Client: My target is the head decoration protein from Enterobacterales: MSEEVLTYFQPLGDSDPVYTARGAADLSAATPALTPLMLNETGKLVAWDGTKAGTAVGLLALSVADSATQVTYFKSGSWRLEDIQWPHGVSDEHLKRNAFVGTALSVV

My starting nanobody, numbered sequentially, is: QVQLVETGGGLVQPGGSLRLSCTASGFSISESIMRWVRQAPGKGLEWLSGILTFVGPTTYADSVKGRFTISRDNAKNTLYLQMNSLQPDDTAVYFCAADTNIEGPIQLNSLEADYWGQGTQVTVSS

Structure prediction before any mutation:
């Protein structure tokens, strides 16, 4: 067990708050914080599948160890591309940068 | 039953360093907004630094940026403040504070907190 000194300094602007909410979810596997989320066909939050720009709606705020039917997620803020936990196999930087278009979230 | 206990304060010469610890009991810091705040003699509270322990982002007041570093060890339920290049005007009581309400607006540069420690005295003097 060790002290974590994080070198990341500014996903949050000094003047504007970042908003979180709770939402209904259908997570069936361990999911780390800062995983992009999307809505499934029944309106529940799941991990973003990385297939289409503009379909991510939030970033997971609290990690999920094995499963969750409710989650806390970020609705806003500017988040660095390298800090976001992108789905495995998604390498297209433009898809990542445009994942949240239409929301209050920005990839920077 | 919630308690925050600061330790590590003391007397230090100008230019010196101290490391403050804040150990929490009765709740987990790993899902909280944690802050360091100080109060110099005869003055109000001054926010110094904050961290979202669950995702890591930190921010600092301009007066301490580059000299102070906030960190935490979630497994030990402990928040830290590394203070370098201390000067006499850093003399104050230093408090850690916890905000366990992470729903809604979050602003790290704030004095909002559910729980406060008792404080630890830091004195910088020749």
């Amino acid at each position: 067990m060790s002290e974590e000194v994080l070198t990341y300094f500014q996903p949050l602007g000094d003047s504007d708050p970042v908003y979180t909410a709770r939402g209904a979810a259908d997570l069936s596997a361990a999911t780390p914080a800062l995983t992009p989320l999307m809505l499934n066909e029944t309106g529940k939050l799941v991990a973003w599948d990385g297939t289409k720009a503009g379909t991510a709606v939030g970033l997971l705020a609290l990690s999920v160890a094995d499963s969750a039917t409710q989650v806390t997620y970020f609705k806003s803020g500017s988040w660095r591309l390298e800090d976001i936990q992108w789905p495995h196999g998604v390498s297209d930087e433009h898809l990542k940068r445009n994942a949240f278009v239409g929301t209050a979230l920005s990839v920077v | 039953q919630v308690q925050l206990v600061e330790t590590g304060g003391g007397l230090v010469q100008p230019g010196g360093s101290l490391r403050l610890s804040c150990t929490a009991s009765g709740f987990s810091i790993s899902e909280s907004i944690m802050r360091w705040v100080r109060q110099a003699p005869g003055k109000g509270l001054e926010w110094l630094s904050g961290i979202l322990t669950f995702v890591g982002p930190t921010t600092y007041a301009d007066s301490v940026k580059g000299r102070f570093t906030i960190s935490r060890d979630n497994a030990k339920n402990t928040l830290y403040l590394q203070m370098n290049s201390l000067q006499p005007d850093d003399t104050a009581v230093y408090f850690c504070a916890a905000d366990t309400n992470i729903e809604g607006p979050i602003q790290l540069n704030s004095l909002e907190a559910d729980y406060w420690g008792q404080g630890t005295q830091v004195t910088v003097s020749s």

Consultant: Every structure and binding effect here is predicted by computer rather than measured.

Client: Suppose I introduce L52F and L108F into the binder. What happens to binding?

Consultant: Predicted binding decreases sharply. In CDR2, either side chain at 52 rests against target F74, while in CDR3, F108 reaches target V18 where leucine has no steady partner. The rings may crowd the interface, but this variant cannot apportion blame.

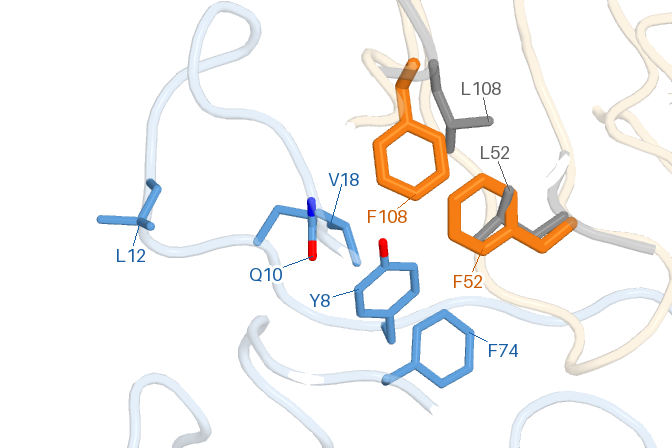
L52F and L108F, with old side chains gray, new ones orange, and target Y8, Q10, L12, V18 and F74 blue. These views use one predicted model apiece and draw its polar contacts as dashes; the text goes by what most predictions agree on, which may be fewer bonds.

Client: Is V55Y bad news for binding?

Consultant: Yes, predicted binding suffers badly. This CDR2 valine nestles among target L34, A61 and F74, whereas tyrosine leaves the binder without a reliable placement. That hydrophobic patch probably lacks room for a ring.

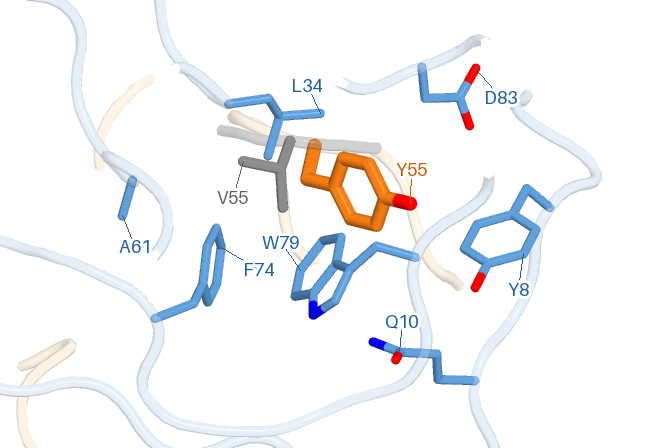
V55Y with target residues including L34, A61, F74 and W79.

Client: Compare P105R with the baseline: which binds more tightly?

Consultant: The P105R variant is predicted to, so it becomes the baseline. Proline and arginine at this CDR3 position both lie against target P17 and Y19, so the contacts don't explain the gain. Arginine may suit the tyrosine ring, or relax the loop.

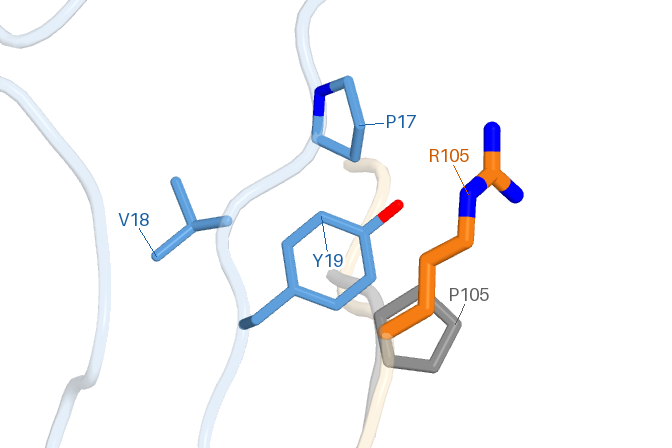
P105R with target P17, V18 and Y19.

Client: What happens if I add G56D and I106V?

Consultant: Computed binding drops steeply, and the binder docks differently. In CDR2, G56 only grazes target L6, and aspartate finds no lasting partner. In CDR3, V106 keeps isoleucine's backbone hydrogen bond and packing with target V18. Losing glycine's flexibility could matter, but neither mutation is isolated.

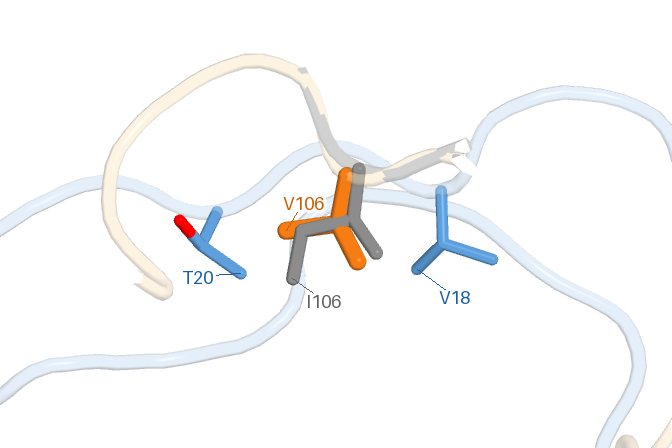
I106V with target V18 and T20.

Client: Frankly, does V55I hurt?

Consultant: Yes, modelled binding suffers. Isoleucine retains valine's contacts with target L34 and F74 and also reaches W79. Despite that added contact, even one more carbon seems to be a poor fit.

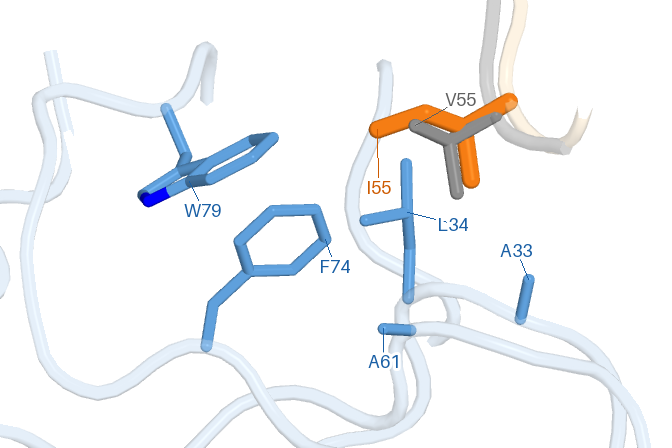
V55I with target A33, L34, A61, F74 and W79.

Client: Which binds more tightly, V55F or the baseline?

Consultant: The baseline, by a wide predicted margin. Valine's fit against target L34 and F74 gives way to no dependable docking arrangement. Phenylalanine fares like tyrosine without having its hydroxyl, which points to bulk as the problem.

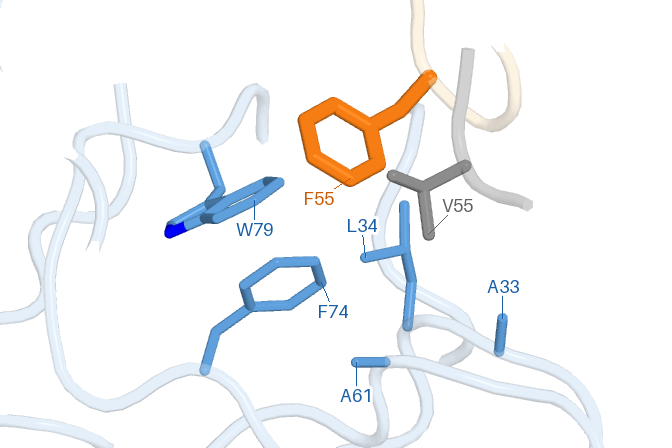
V55F with target A33, L34, A61, F74 and W79.

Client: What does I106H do to binding?

Consultant: Binding is expected to decrease. Histidine preserves the backbone hydrogen bond to target V18 but loses isoleucine's packing against it. A polar ring is probably a poorer companion for that hydrophobic side chain.

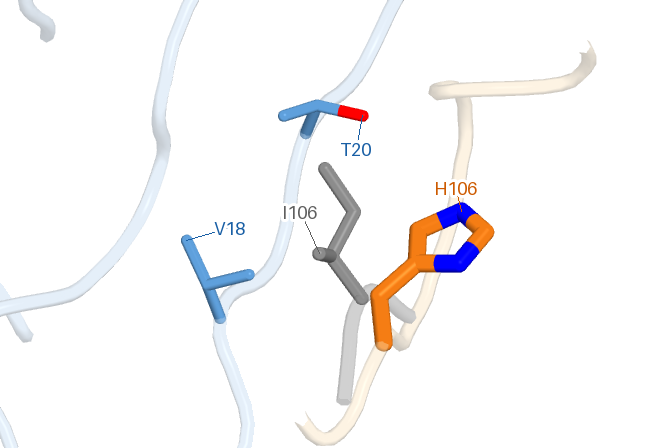
I106H with target V18 and T20.

Client: Is E31L bad news?

Consultant: Yes, predicted binding weakens. This CDR1 position touches target L62 as either glutamate or leucine. Elsewhere, binder D73 gains a hydrogen bond to the backbone of target E3, while binder F54 loses contact with target F74. Pairing leucine with leucine apparently doesn't repay those changes or the lost charge.

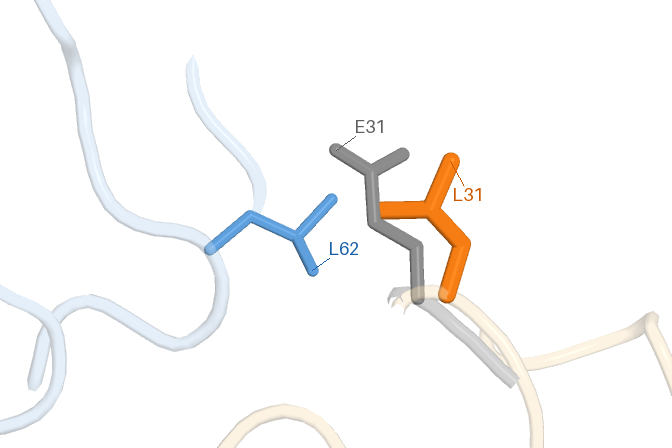
E31L with target L62.

Client: Between I106Y and the baseline, which holds on better?

Consultant: The baseline is predicted to, by far. Tyrosine keeps the backbone bond and packing with target V18 and extends to T20, while binder R105 gains a hydrogen bond to target Y19. These gains don't account for the loss; accommodating the ring may strain the loop.

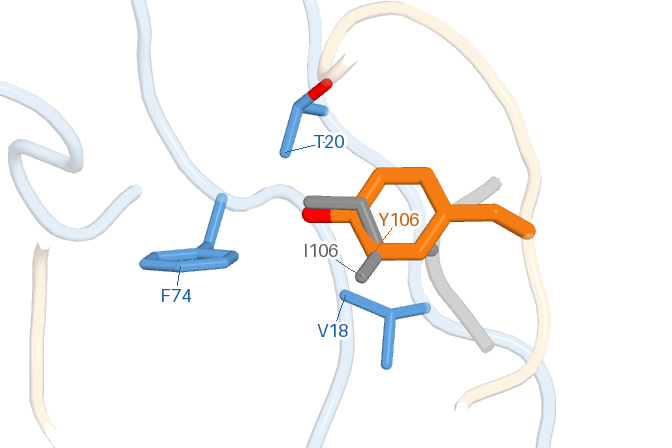
I106Y with target V18, T20 and F74.

Client: Suppose I introduce G104L. What happens?

Consultant: Modelled binding falls sharply. This CDR3 residue hydrogen-bonds to target T20 through its backbone before and after, and binder I106 now touches T20 too. The contacts leave the drop unexplained, but glycine may allow a backbone shape that is costly for leucine.

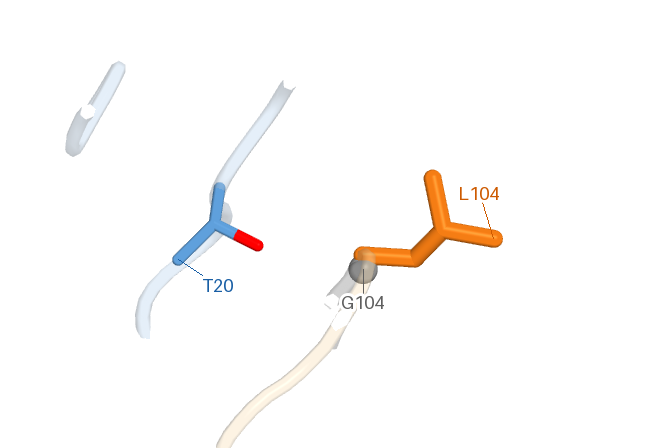
G104L with target T20.

Client: Does E31F harm binding?

Consultant: Yes, computed binding declines. Phenylalanine meets target L62 as glutamate does, with no new partner. Since both hydrophobic replacements lose ground, this position may prefer a charged or water-friendly side chain.

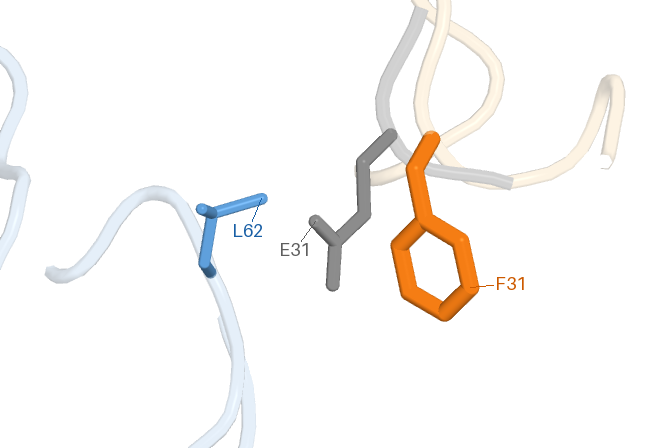
E31F with target L62.

Client: Compare I102Y with the baseline: which is tighter?

Consultant: The baseline, by a large predicted gap. In CDR3, I102 leans on target L62 and bonds through its backbone to target T20. With tyrosine, no trustworthy complex emerges, suggesting the ring is too large for this spot.

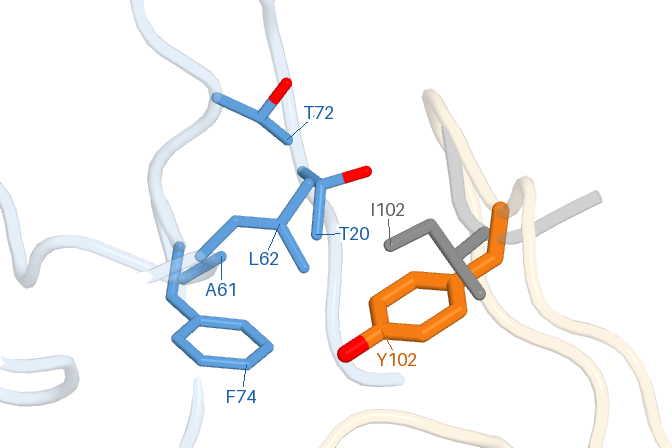
I102Y with target T20, A61, L62, T72 and F74.

Client: What happens with L52M?

Consultant: Predicted binding increases, and L52M joins P105R in the baseline. Methionine sits against target F74 as leucine does. With the partner unchanged, my inference is that a flexible, unbranched chain with a polarizable sulfur settles better against the ring.

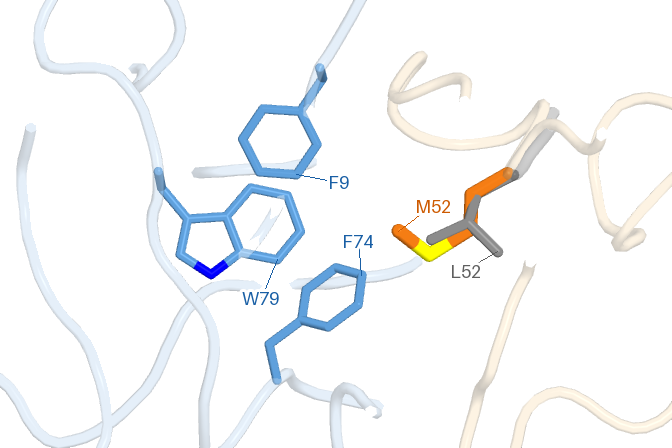
L52M with target F9, F74 and W79.

Client: Are P57K and I102T together bad news?

Consultant: No, the prediction is neutral, so the baseline stays. In CDR2, lysine keeps proline's contact with target W79. T102 retains the backbone bond to target T20 but gives up isoleucine's packing against target L62 and T72. Both mutations may be harmless, or their effects may cancel.

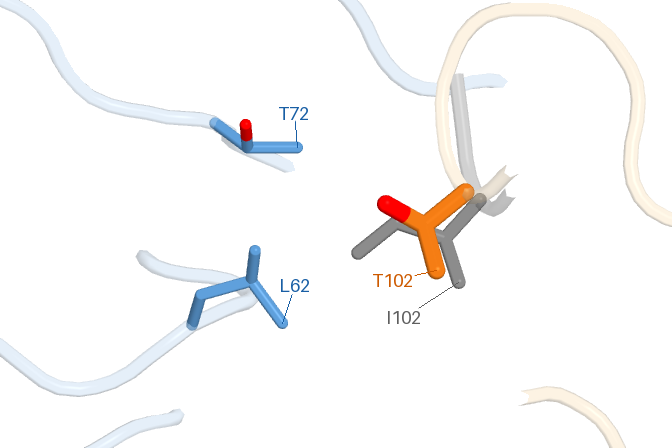
I102T with target L62 and T72.

Client: Which binds more tightly, M52F or the baseline?

Consultant: The baseline is expected to. Phenylalanine trades methionine's contact with target F74 for one with V18. A rigid ring seems less able to adapt here, consistent with the earlier variant containing L52F.

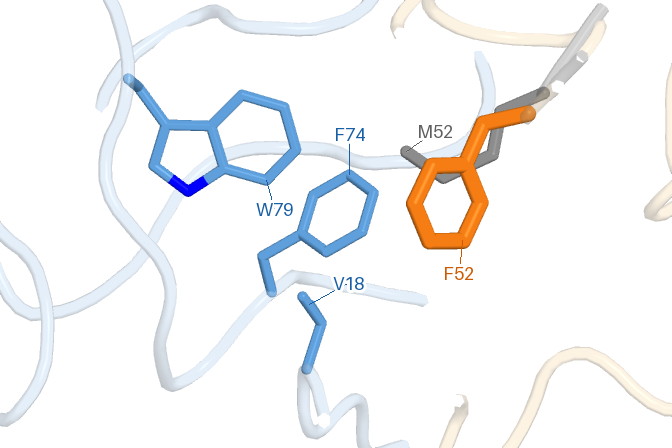
M52F with target V18, F74 and W79.

Client: If I introduce A113N, how does binding respond?

Consultant: Predicted binding decreases greatly. Neither residue at this CDR3 position steadily touches the target, yet the binder shifts. Its F54 leaves target A61 and F74 for A33, its V55 loses target L34 and gains D83, and its M52 picks up target W79. The effect is presumably indirect, perhaps through loop shape.

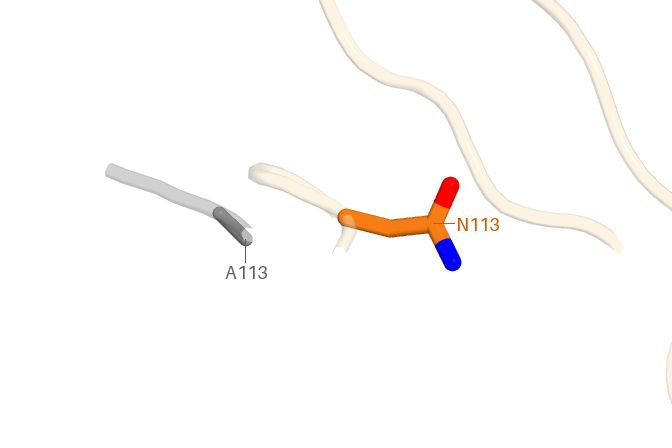
A113N, with no target residue near enough to draw.

Client: Is P57R together with A113N bad news?

Consultant: No, good news: predicted binding rises, and both enter the baseline. Arginine keeps proline's contact with target W79, adds target Y8 and hydrogen-bonds to the backbone of target S78. N113 still has no steady partner. Because A113N alone does poorly, P57R appears responsible, probably because its long side chain can lie along aromatic rings while donating a hydrogen bond. Whether N113 helps alongside it is unknown.

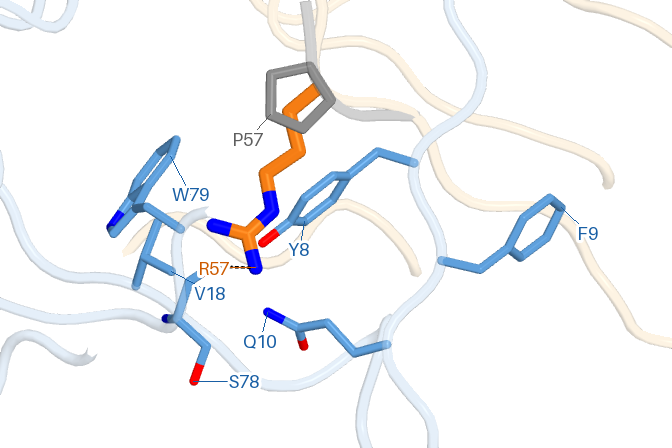
P57R with target residues including Y8, S78 and W79.

Client: Compare I102V with the baseline: which binds more tightly?

Consultant: Neither; they are predicted to be about equivalent, so I102 stays. Valine maintains the backbone bond to target T20 but no longer reaches target L62. As with threonine, that packing looks dispensable.

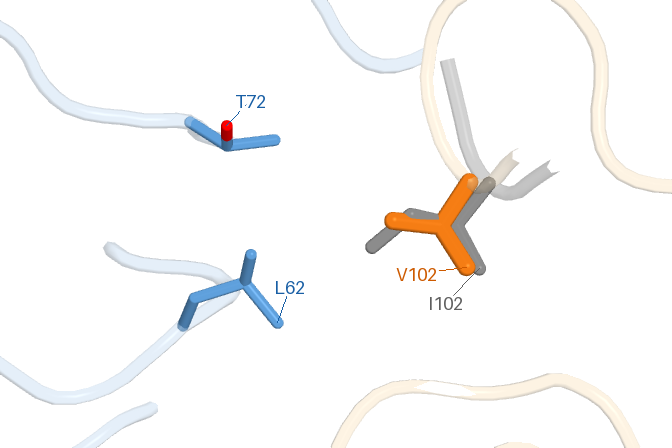
I102V with target L62 and T72.

Client: Which design comes out best overall?

Consultant: The one carrying L52M, P57R, P105R and A113N. It is predicted to bind far better than the start, with a confidently modelled interface: QVQLVETGGGLVQPGGSLRLSCTASGFSISESIMRWVRQAPGKGLEWLSGIMTFVGRTTYADSVKGRFTISRDNAKNTLYLQMNSLQPDDTAVYFCAADTNIEGRIQLNSLENDYWGQGTQVTVSS

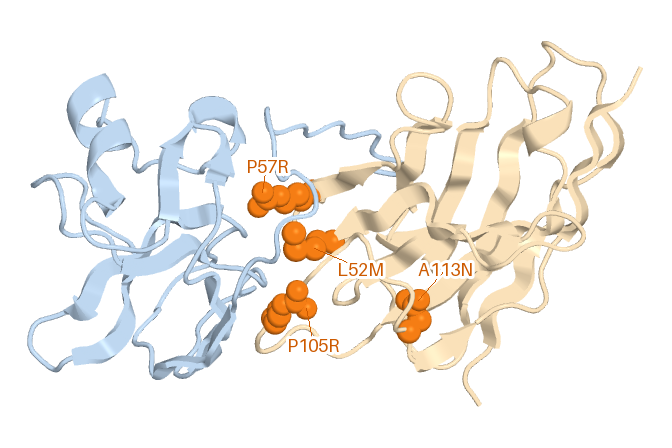
The final complex, with the target pale blue, the binder pale orange and side chains that differ from the start as orange spheres.

Client: What does this target want from a binder?

Consultant: The predictions favor a CDR3 that bonds to target T20 and V18 through its backbone at 102, 104 and 106. They prefer glycine at 104, arginine over proline at 105 and isoleucine at 106, while 102 accepts isoleucine or the smaller valine.

In CDR2, they favor flexible methionine at 52 and compact valine at 55 against the hydrophobic surface around target F74, with arginine at 57 reaching target Y8, S78 and W79. In CDR1, glutamate at 31 beats both hydrophobic alternatives. Binder F54 also covers the hydrophobic surface, and framework R19 and R72 form salt bridges with target E3 and E4, though no variant probes those three positions.

The predictions argue against aromatic rings at 52, 55, 102 and 106, extra bulk at 55 and 104, and A113N on its own. On this surface, side chains that fit appear to matter more than additional contacts.